Designing a small helical binder for an endoglucanase

The target is an endoglucanase from Acetivibrio cellulolyticus, or possibly one domain of it. Its site, made mostly of strands and loops, poses a mixed chemical problem: greasy side chains lie among polar and charged ones, and a binder must cover the former without leaving the latter short of partners. The starting design is a helical minibinder of 87 residues.

Target sequence: MQTGFNLSIDTVEGNPGSSVVVPVKLSGISKNGISTADFTVTYDATKLEYISGDAGSIVTNPGVNFGINKESDGKLKVLFLDYTMSTGYISTDGVFANLNFNIKSSAAIGSKAEVSISGTPTFGDSTLTPVVAKVTNGAVNLE

Starting binder: DETLYERLMRSRSPEDFEDVSEEELEEALAYLERAIAWAERRLEEGEDLSDEDREFLERGLREFRLLRRRAREVLEYARRNPGRRRR

Structure prediction before any mutation:
């Protein structure tokens, strides 16, 4: 069982020509919560076409506090900032973001499209003190 | 029930905050300084930010700078009027 604060991307399965959702999760959130996040997701753009990203159920005030935007093919920036001076921090483990992809019909069955954290993610708690995340990368297994 | 954030967004009158201790105001200001620095760093380091990411950060800066200004006014008032504050 992994302890401490974790940023993880699920491994899921999907079919070429179909769509999939890849959850991004936070776990081990301390009682001090999470008030800021800034990280980059990279994905295999030869196999996946990004559609959109939605805030997960743990994100507070997502219309204001949360953003996911494609920087380039294969690269997404994810930002979270609690605009309410620490009263809207994330306090519950769970899904932080849902990444929606189309799987290209040309992608080979039996292959794997990686979905990974690029570089070092930055998180801050409800006092904006840095919190170090352990990262687990994910993928879409093509079946 | 109403948070210090909500009160600072609604009122510019320092007299409305006599129930808030100097310690609470100082903690709020410390948070605001760190939040402003956080957003400033992201804007400075993110030369290729999308328009959406830039707008997200710039809105945060505007709101936090407003709150910082209001919280400083309340704290200054509190320091001038220490004998009239709550127990």
């Amino acid at each position: 069982m992994q302890t401490g604060f974790n940023l993880s991307i699920d491994t899921v399965e999907g079919n070429p020509g179909s769509s999939v959702v890849v959850p991004v999760k936070l776990s081990g959130i301390s009682k001090n919560g999470i008030s800021t996040a800034d990280f980059t997701v990279t994905y295999d753009a030869t196999k996946l076409e990004y559609i959109s990203g939605d805030a997960g159920s743990i994100v507070t005030n997502p219309g204001v506090n949360f953003g996911i935007n494609k920087e380039s093919d294969g690269k997404l920036k994810v930002l979270f900032l609690d605009y309410t001076m620490s009263t809207g921090y994330i306090s519950t483990d769970g899904v932080f973001a849902n990444l929606n992809f189309n799987i290209k019909s040309s992608a080979a069955i039996g292959s794997k499209a990686e979905v990974s954290i690029s570089g070092t993610p930055t998180f801050g708690d409800s006092t904006l003190t840095p919190v170090v995340a352990k990262v687990t990368n994910g993928a879409v297994n093509l079946e | 029930d109403e948070t210090l954030y909500e009160r600072l967004m609604r009122s510019r009158s320092p007299e409305d905050f006599e129930d808030v201790s100097e310690e609470e105001l100082e903690e709020a200001l410390a948070y605001l300084e760190r939040a402003i620095a956080w957003a400033e760093r992201r804007l400075e380091e993110g030369e290729d930010l999308s328009d959406e990411d830039r707008e997200f950060l710039e809105r945060g800066l505007r709101e936090f700078r407003l709150l910082r200004r209001r919280a400083r006014e309340v704290l200054e008032y509190a320091r001038r009027n220490p004998g009239r504050r709550r127990r």

Every structure and outcome here comes from computer models of the two proteins together, with nothing measured. Each mutant is built on, and compared with, the best design so far, called the reference.

What does Y31K do? The binder's Y31, in helix 2, rests against the target's M85, S86, S126, T127 and L128, and hydrogen bonds to the backbone of S86.

Prediction: The mutant is more likely to bind, by the model, and becomes the reference. K31 hydrogen bonds to the target's backbone at M85 and S126 while still touching M85 and L128. Nearby, the binder's A35 gains contact with those last two, and helix 1 trades some contacts. Lysine probably suits these loops because its flexible carbon chain can lie against greasy groups while its amine reaches backbone carbonyls.

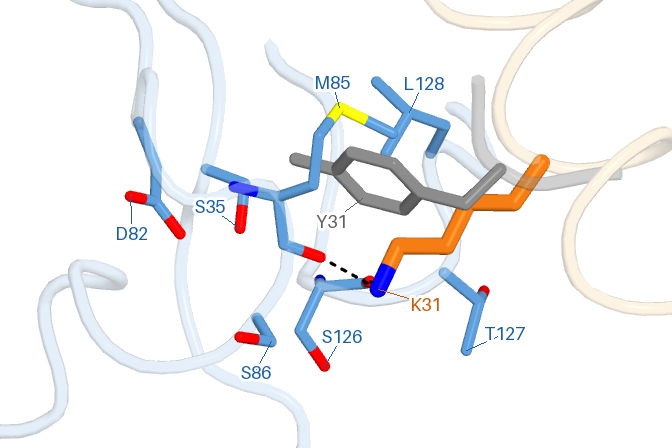
Y31K, with the old side chain gray, the new one orange and the target's residues blue, including M85, S86, S126 and L128. Here and below, any dashes link polar atoms that lie close in one sampled model; the text follows the consensus of the predictions, so the two can differ.

How does A35P fare? The binder's A35 sits a turn further along helix 2, against the target's M85 and L128.

Prediction: It underperforms badly in silico and is dropped. The model finds no reliable placement for the binder, so there are no new contacts to read. Proline lacks the backbone NH that a helix needs, and it probably distorts a stretch that holds several interface residues.

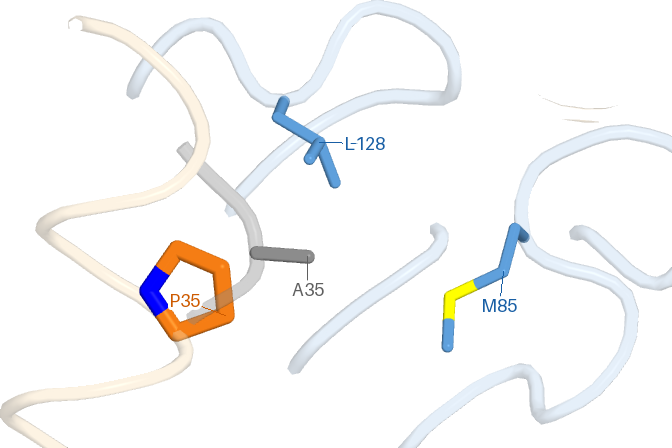
A35P beside the target's M85 and L128.

What about L67S? The binder's L67, in helix 3, only grazes the target's M85.

Prediction: This replacement is predicted to impair binding, so leucine stays. S67 makes no lasting contact with the target, and the binder's A35 loses touch with L128. Despite its modest contact, leucine may help enclose M85 or brace the binder's helices, tasks for which a small polar serine is poorly suited.

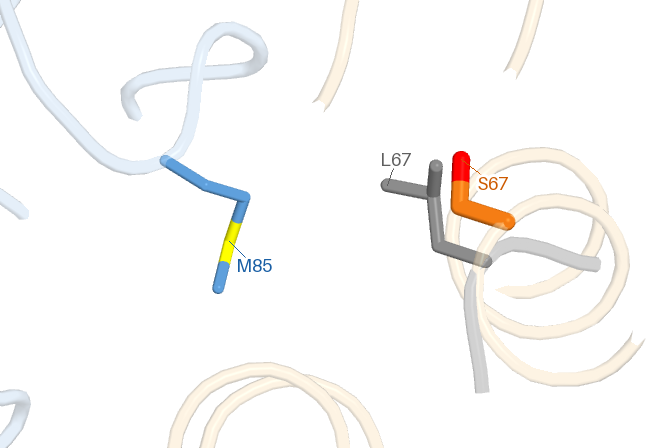
L67S near the target's M85.

What follows from F64R? The binder's F64, also in helix 3, lies against the target's L81, Y83 and M85.

Prediction: By the model, the mutant is far less likely to bind, and it is set aside. No dependable arrangement of the complex emerges. The likely trouble is that arginine removes an aromatic ring and brings a charge among largely nonpolar side chains, where shedding water is costly.

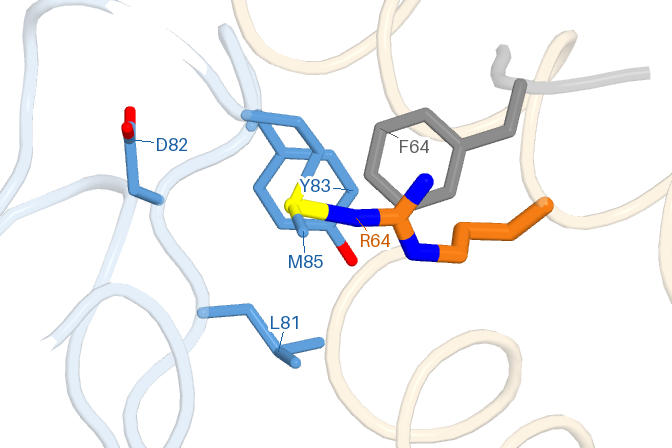
F64R with the target's L81, D82, Y83 and M85.

And L57E? The binder's L57, in helix 3, meets L79 on a strand of the target.

Prediction: A large loss of binding is predicted, and the reference stands. The model cannot settle on how the proteins fit together. Leucine against leucine is a good hydrophobic match, and glutamate would presumably bury a carboxylate against a side chain that offers it no hydrogen bond.

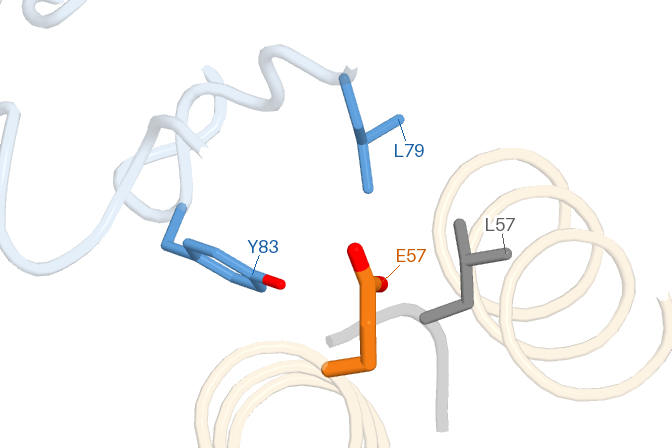
L57E with the target's L79 and Y83.

What happens with L49M/D53S/F64Y? The binder's L49, in the loop before helix 3, brushes the target's E71 and K77. D53, early in that helix, hydrogen bonds to the target's N69 and touches K77 and L79, with its negative charge close to that of E71. F64 contacts L81, Y83 and M85.

Prediction: The triple mutant outperforms the reference in silico, and all three replacements are carried forward. M49 only skims E71. S53 hydrogen bonds to both N69 and E71 and touches K77, and the binder's S50 also bonds to E71. Y64 stays against M85 and hydrogen bonds to the backbone of the target's D82. Elsewhere, the binder's R42 loses its salt bridge to the target's D38. Trading charge repulsion for hydrogen bonds is a plausible benefit, as is adding a hydroxyl to the ring, but no single replacement can be credited.

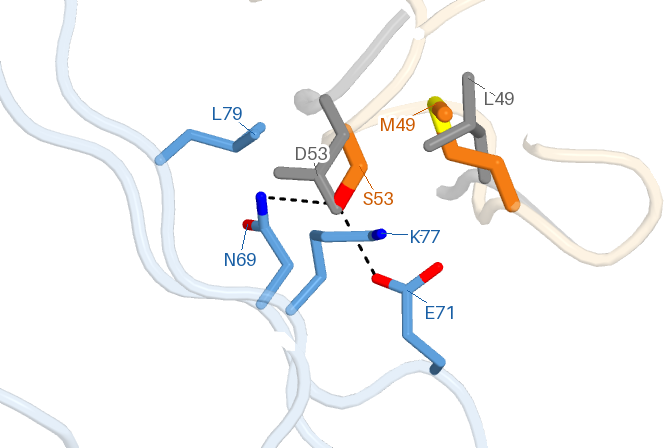
D53S and L49M with the target's N69, E71, K77 and L79.

How does R59F compare? The binder's R59, in helix 3, leans on the target's Y83 and hydrogen bonds to the backbone of V64.

Prediction: The model rates this mutant less likely to bind, so arginine is retained. F59 still touches Y83, and the binder's Y64 gains contact with L81, but phenylalanine cannot make the bond to V64. This position may prefer a side chain that combines packing with a polar tip.

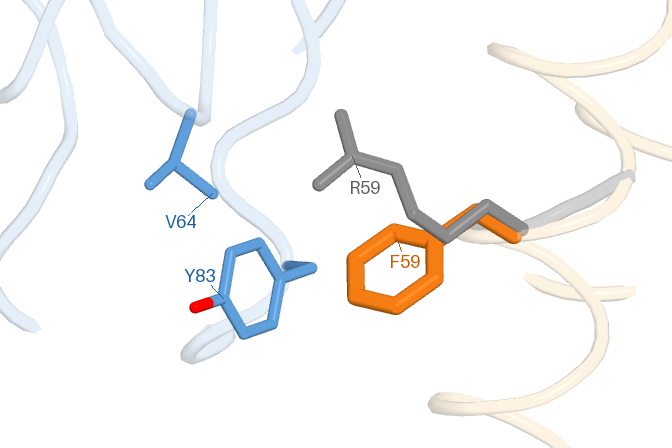
R59F with the target's V64 and Y83.

What is the effect of D16V? The binder's D16 lies in a loop and has no regular contact with the target.

Prediction: Binding is predicted to be about unchanged, and the replacement is not kept. V16 also stays clear of the target, which probably explains why losing the charge matters little.

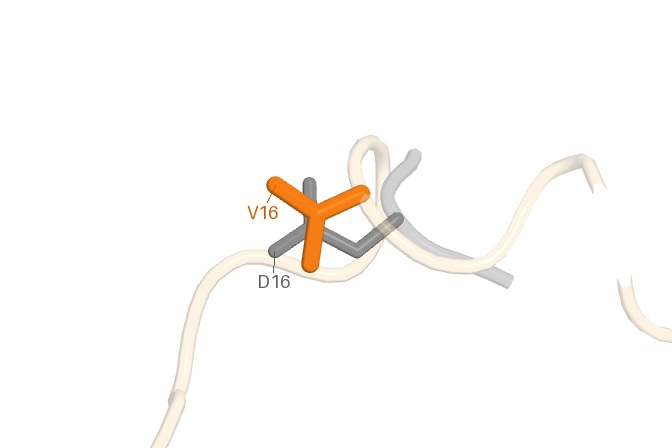
D16V, with no target residue close enough to draw.

What does E63H bring? The binder's E63, in helix 3, rests against the target's Y83.

Prediction: The replacement is predicted to improve binding, and this mutant is the new reference. H63 keeps the contact with Y83 and adds a hydrogen bond to its backbone. Histidine offers a flat ring and, unlike a carboxylate, can donate a hydrogen bond, which may explain the gain. Meanwhile the binder's F56 loses a backbone hydrogen bond to Y83, and R59 loses its bond to V64, so that bond alone is unlikely to account for the R59F result.

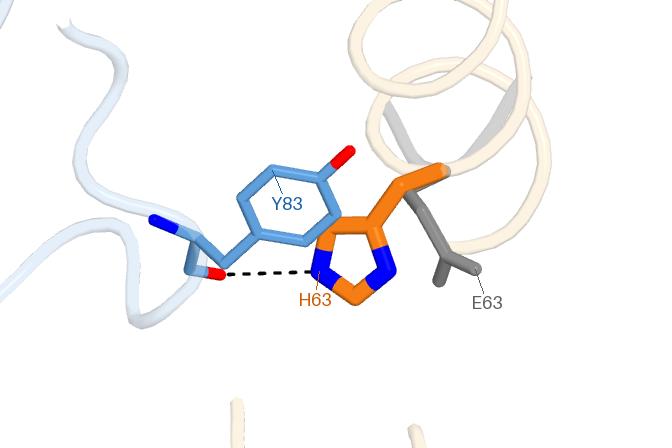
E63H beside the target's Y83.

What comes of L29V? The binder's L29 belongs to helix 2 but does not engage the target.

Prediction: In silico the mutant performs much like the reference, which stays. V29 is equally out of contact, and the helix appears to tolerate the smaller, branched side chain.

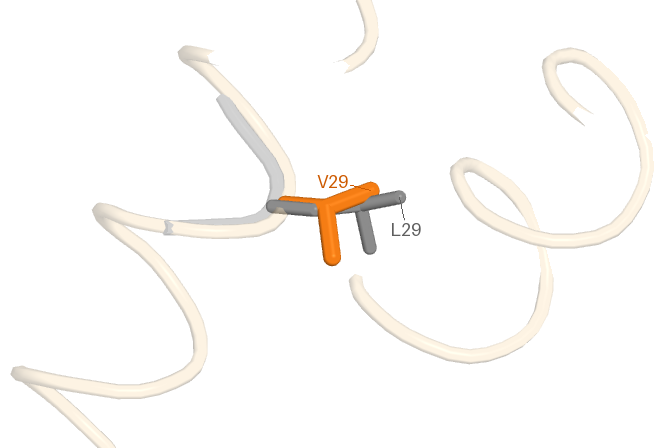
L29V, with no target residue near enough to show.

How about E23R, a charge reversal? The binder's E23, early in helix 2, has no partner on the target.

Prediction: The mutant is about as likely to bind, by the model, and is not adopted. R23 finds no partner either, so the sign of the charge seems unimportant here.

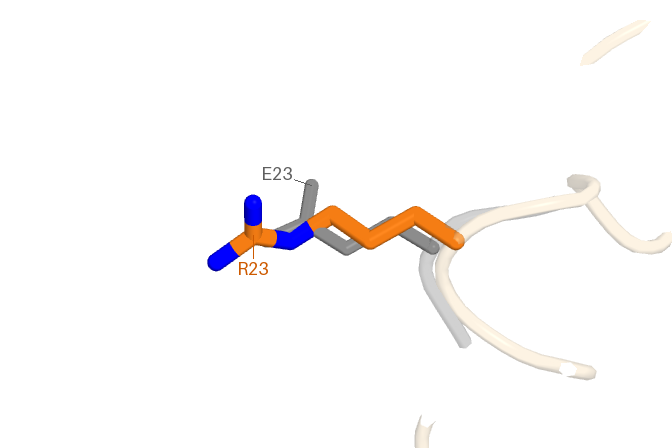
E23R, with no target residue in drawing range.

What do R7Q/D48G/R86A do together? The binder's R7, in helix 1, and R86, in the tail, make no sustained target contact, while D48, in the loop before helix 3, lightly touches the target's E71.

Prediction: Little change in binding is predicted, and none of the three is kept. Q7 and A86 remain off the interface, and G48 still just grazes E71. Removing an acid near E71 might seem useful, but that contact is probably too marginal to count.

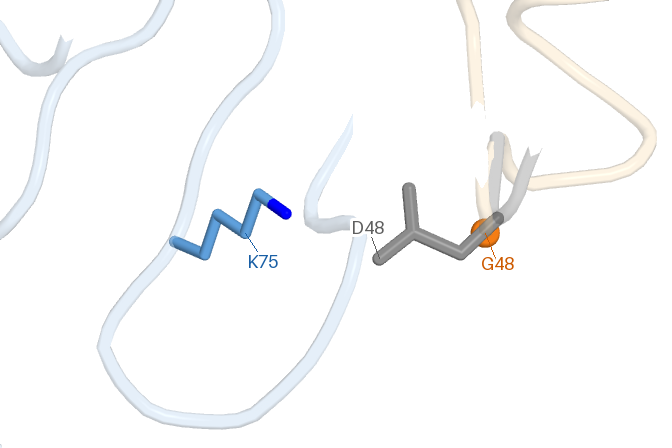
D48G near the target's K75.

Where does E76R lead? The binder's E76 lies late in helix 3, off the interface.

Prediction: It runs level with the reference in silico and is left out. R76 does not reach the target, and both residues are comfortable in a helix, which may be why the exchange is neutral.

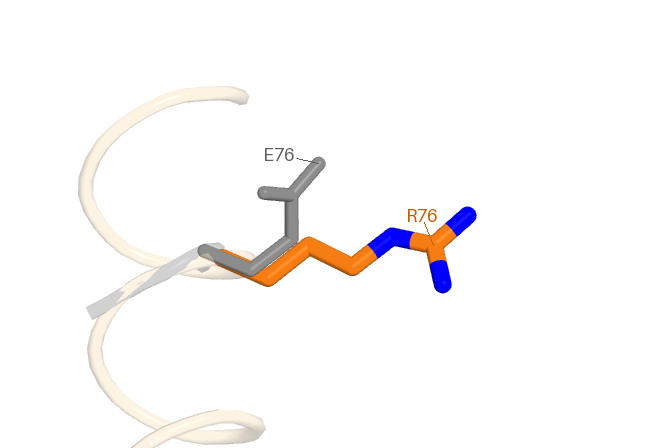
E76R, with no target residue close enough to appear.

What of E22V/G83S/R86A? The binder's E22 is early in helix 2, and G83 and R86 are in its tail; none holds a contact with the target.

Prediction: By the model, the chance of binding hardly moves, and the reference is unchanged. V22, S83 and A86 form no lasting contacts either, the likely reason that the combination has so little effect.

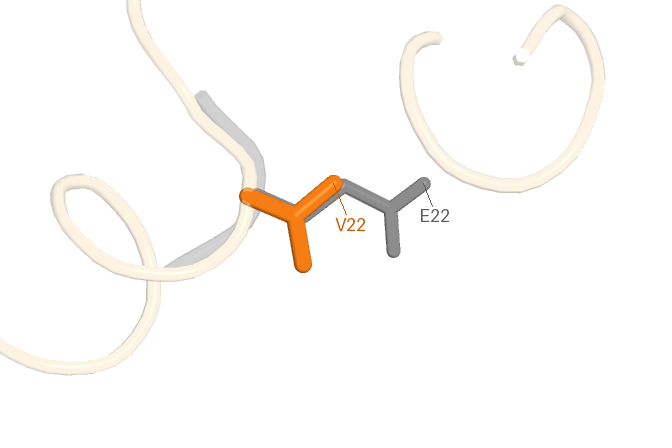
E22V, with no target residue nearby to draw.

How does R84N turn out? The binder's R84, another tail residue, has no stable contact with the target.

Prediction: The replacement is predicted to leave binding essentially as it is, and is not carried forward. N84 is likewise unengaged, suggesting that this charge contributes little.

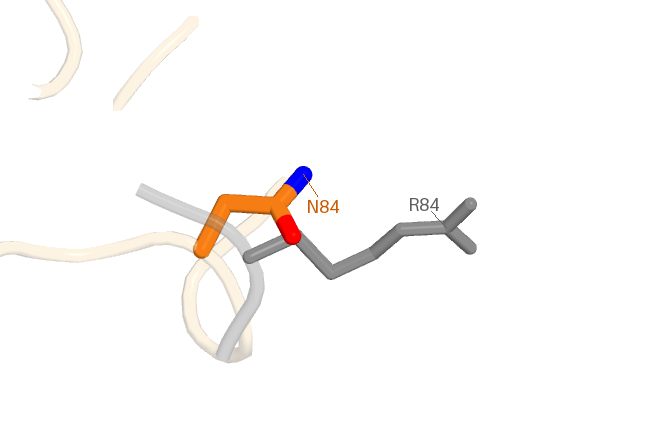
R84N, with no target residue close enough to include.

What does S53Q do? The binder's S53, early in helix 3, hydrogen bonds to the target's N69 and E71 and touches K77.

Prediction: The mutant underperforms by a wide margin in silico, so serine stays. Q53 keeps a bond to N69, adds one to the backbone of K77 and reaches L79, but loses the bond to E71. The binder's S50 no longer packs against E71, and R42 leaves the target's T122 while regaining its salt bridge to D38. Y64 regains a bond to D82 that the reference had lost. The longer side chain may disturb the fit around E71, though such mixed changes do not fully explain so large a drop.

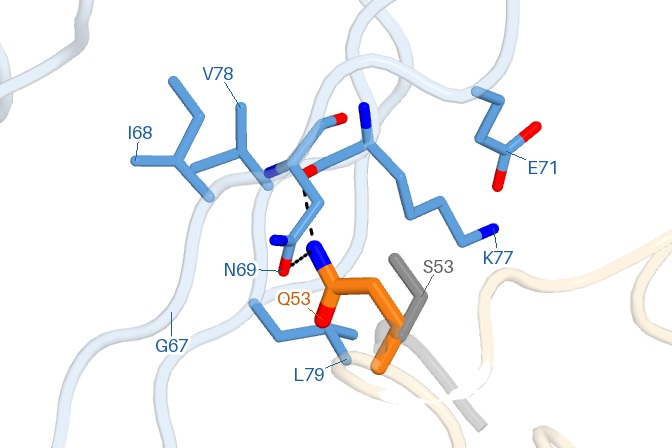
S53Q with the target's N69, E71, K77 and L79.

The best design overall is Y31K/L49M/D53S/E63H/F64Y. It is predicted to bind far better than the starting design, and its interface is modelled with confidence.

Final binder: DETLYERLMRSRSPEDFEDVSEEELEEALAKLERAIAWAERRLEEGEDMSDESREFLERGLRHYRLLRRRAREVLEYARRNPGRRRR

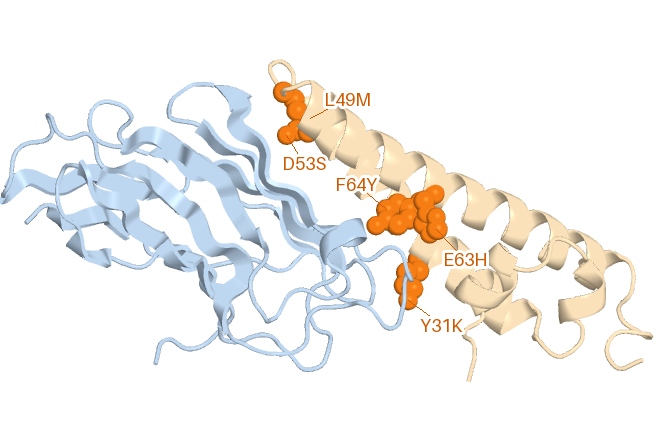
The final complex, with the target pale blue, the binder pale orange and the side chains that differ from the start shown as orange spheres.

What does this target want from a binder? The predictions favor a nonpolar center with well-placed hydrogen bonds around it. The binder's W38, F56 and L57 cover the strands bearing the target's T36, L79 and L81, while Y5, L32, A35 and Y64 gather around the target's M85. W38 and F56 make broad contacts, although neither was varied. The models prefer leucine to glutamate at binder position 57, an aromatic ring to arginine at 64, and leucine to serine at 67.

Around that center, they favor lysine at binder position 31 to reach the target's loop backbones, histidine at 63 and arginine at 59 beside the target's Y83, and a small, neutral serine at 53 to bond with N69 and E71. They disfavor new charges in the greasy center, proline within helix 2, phenylalanine at 59 and the longer glutamine at 53. The replacements tried away from the interface make little predicted difference.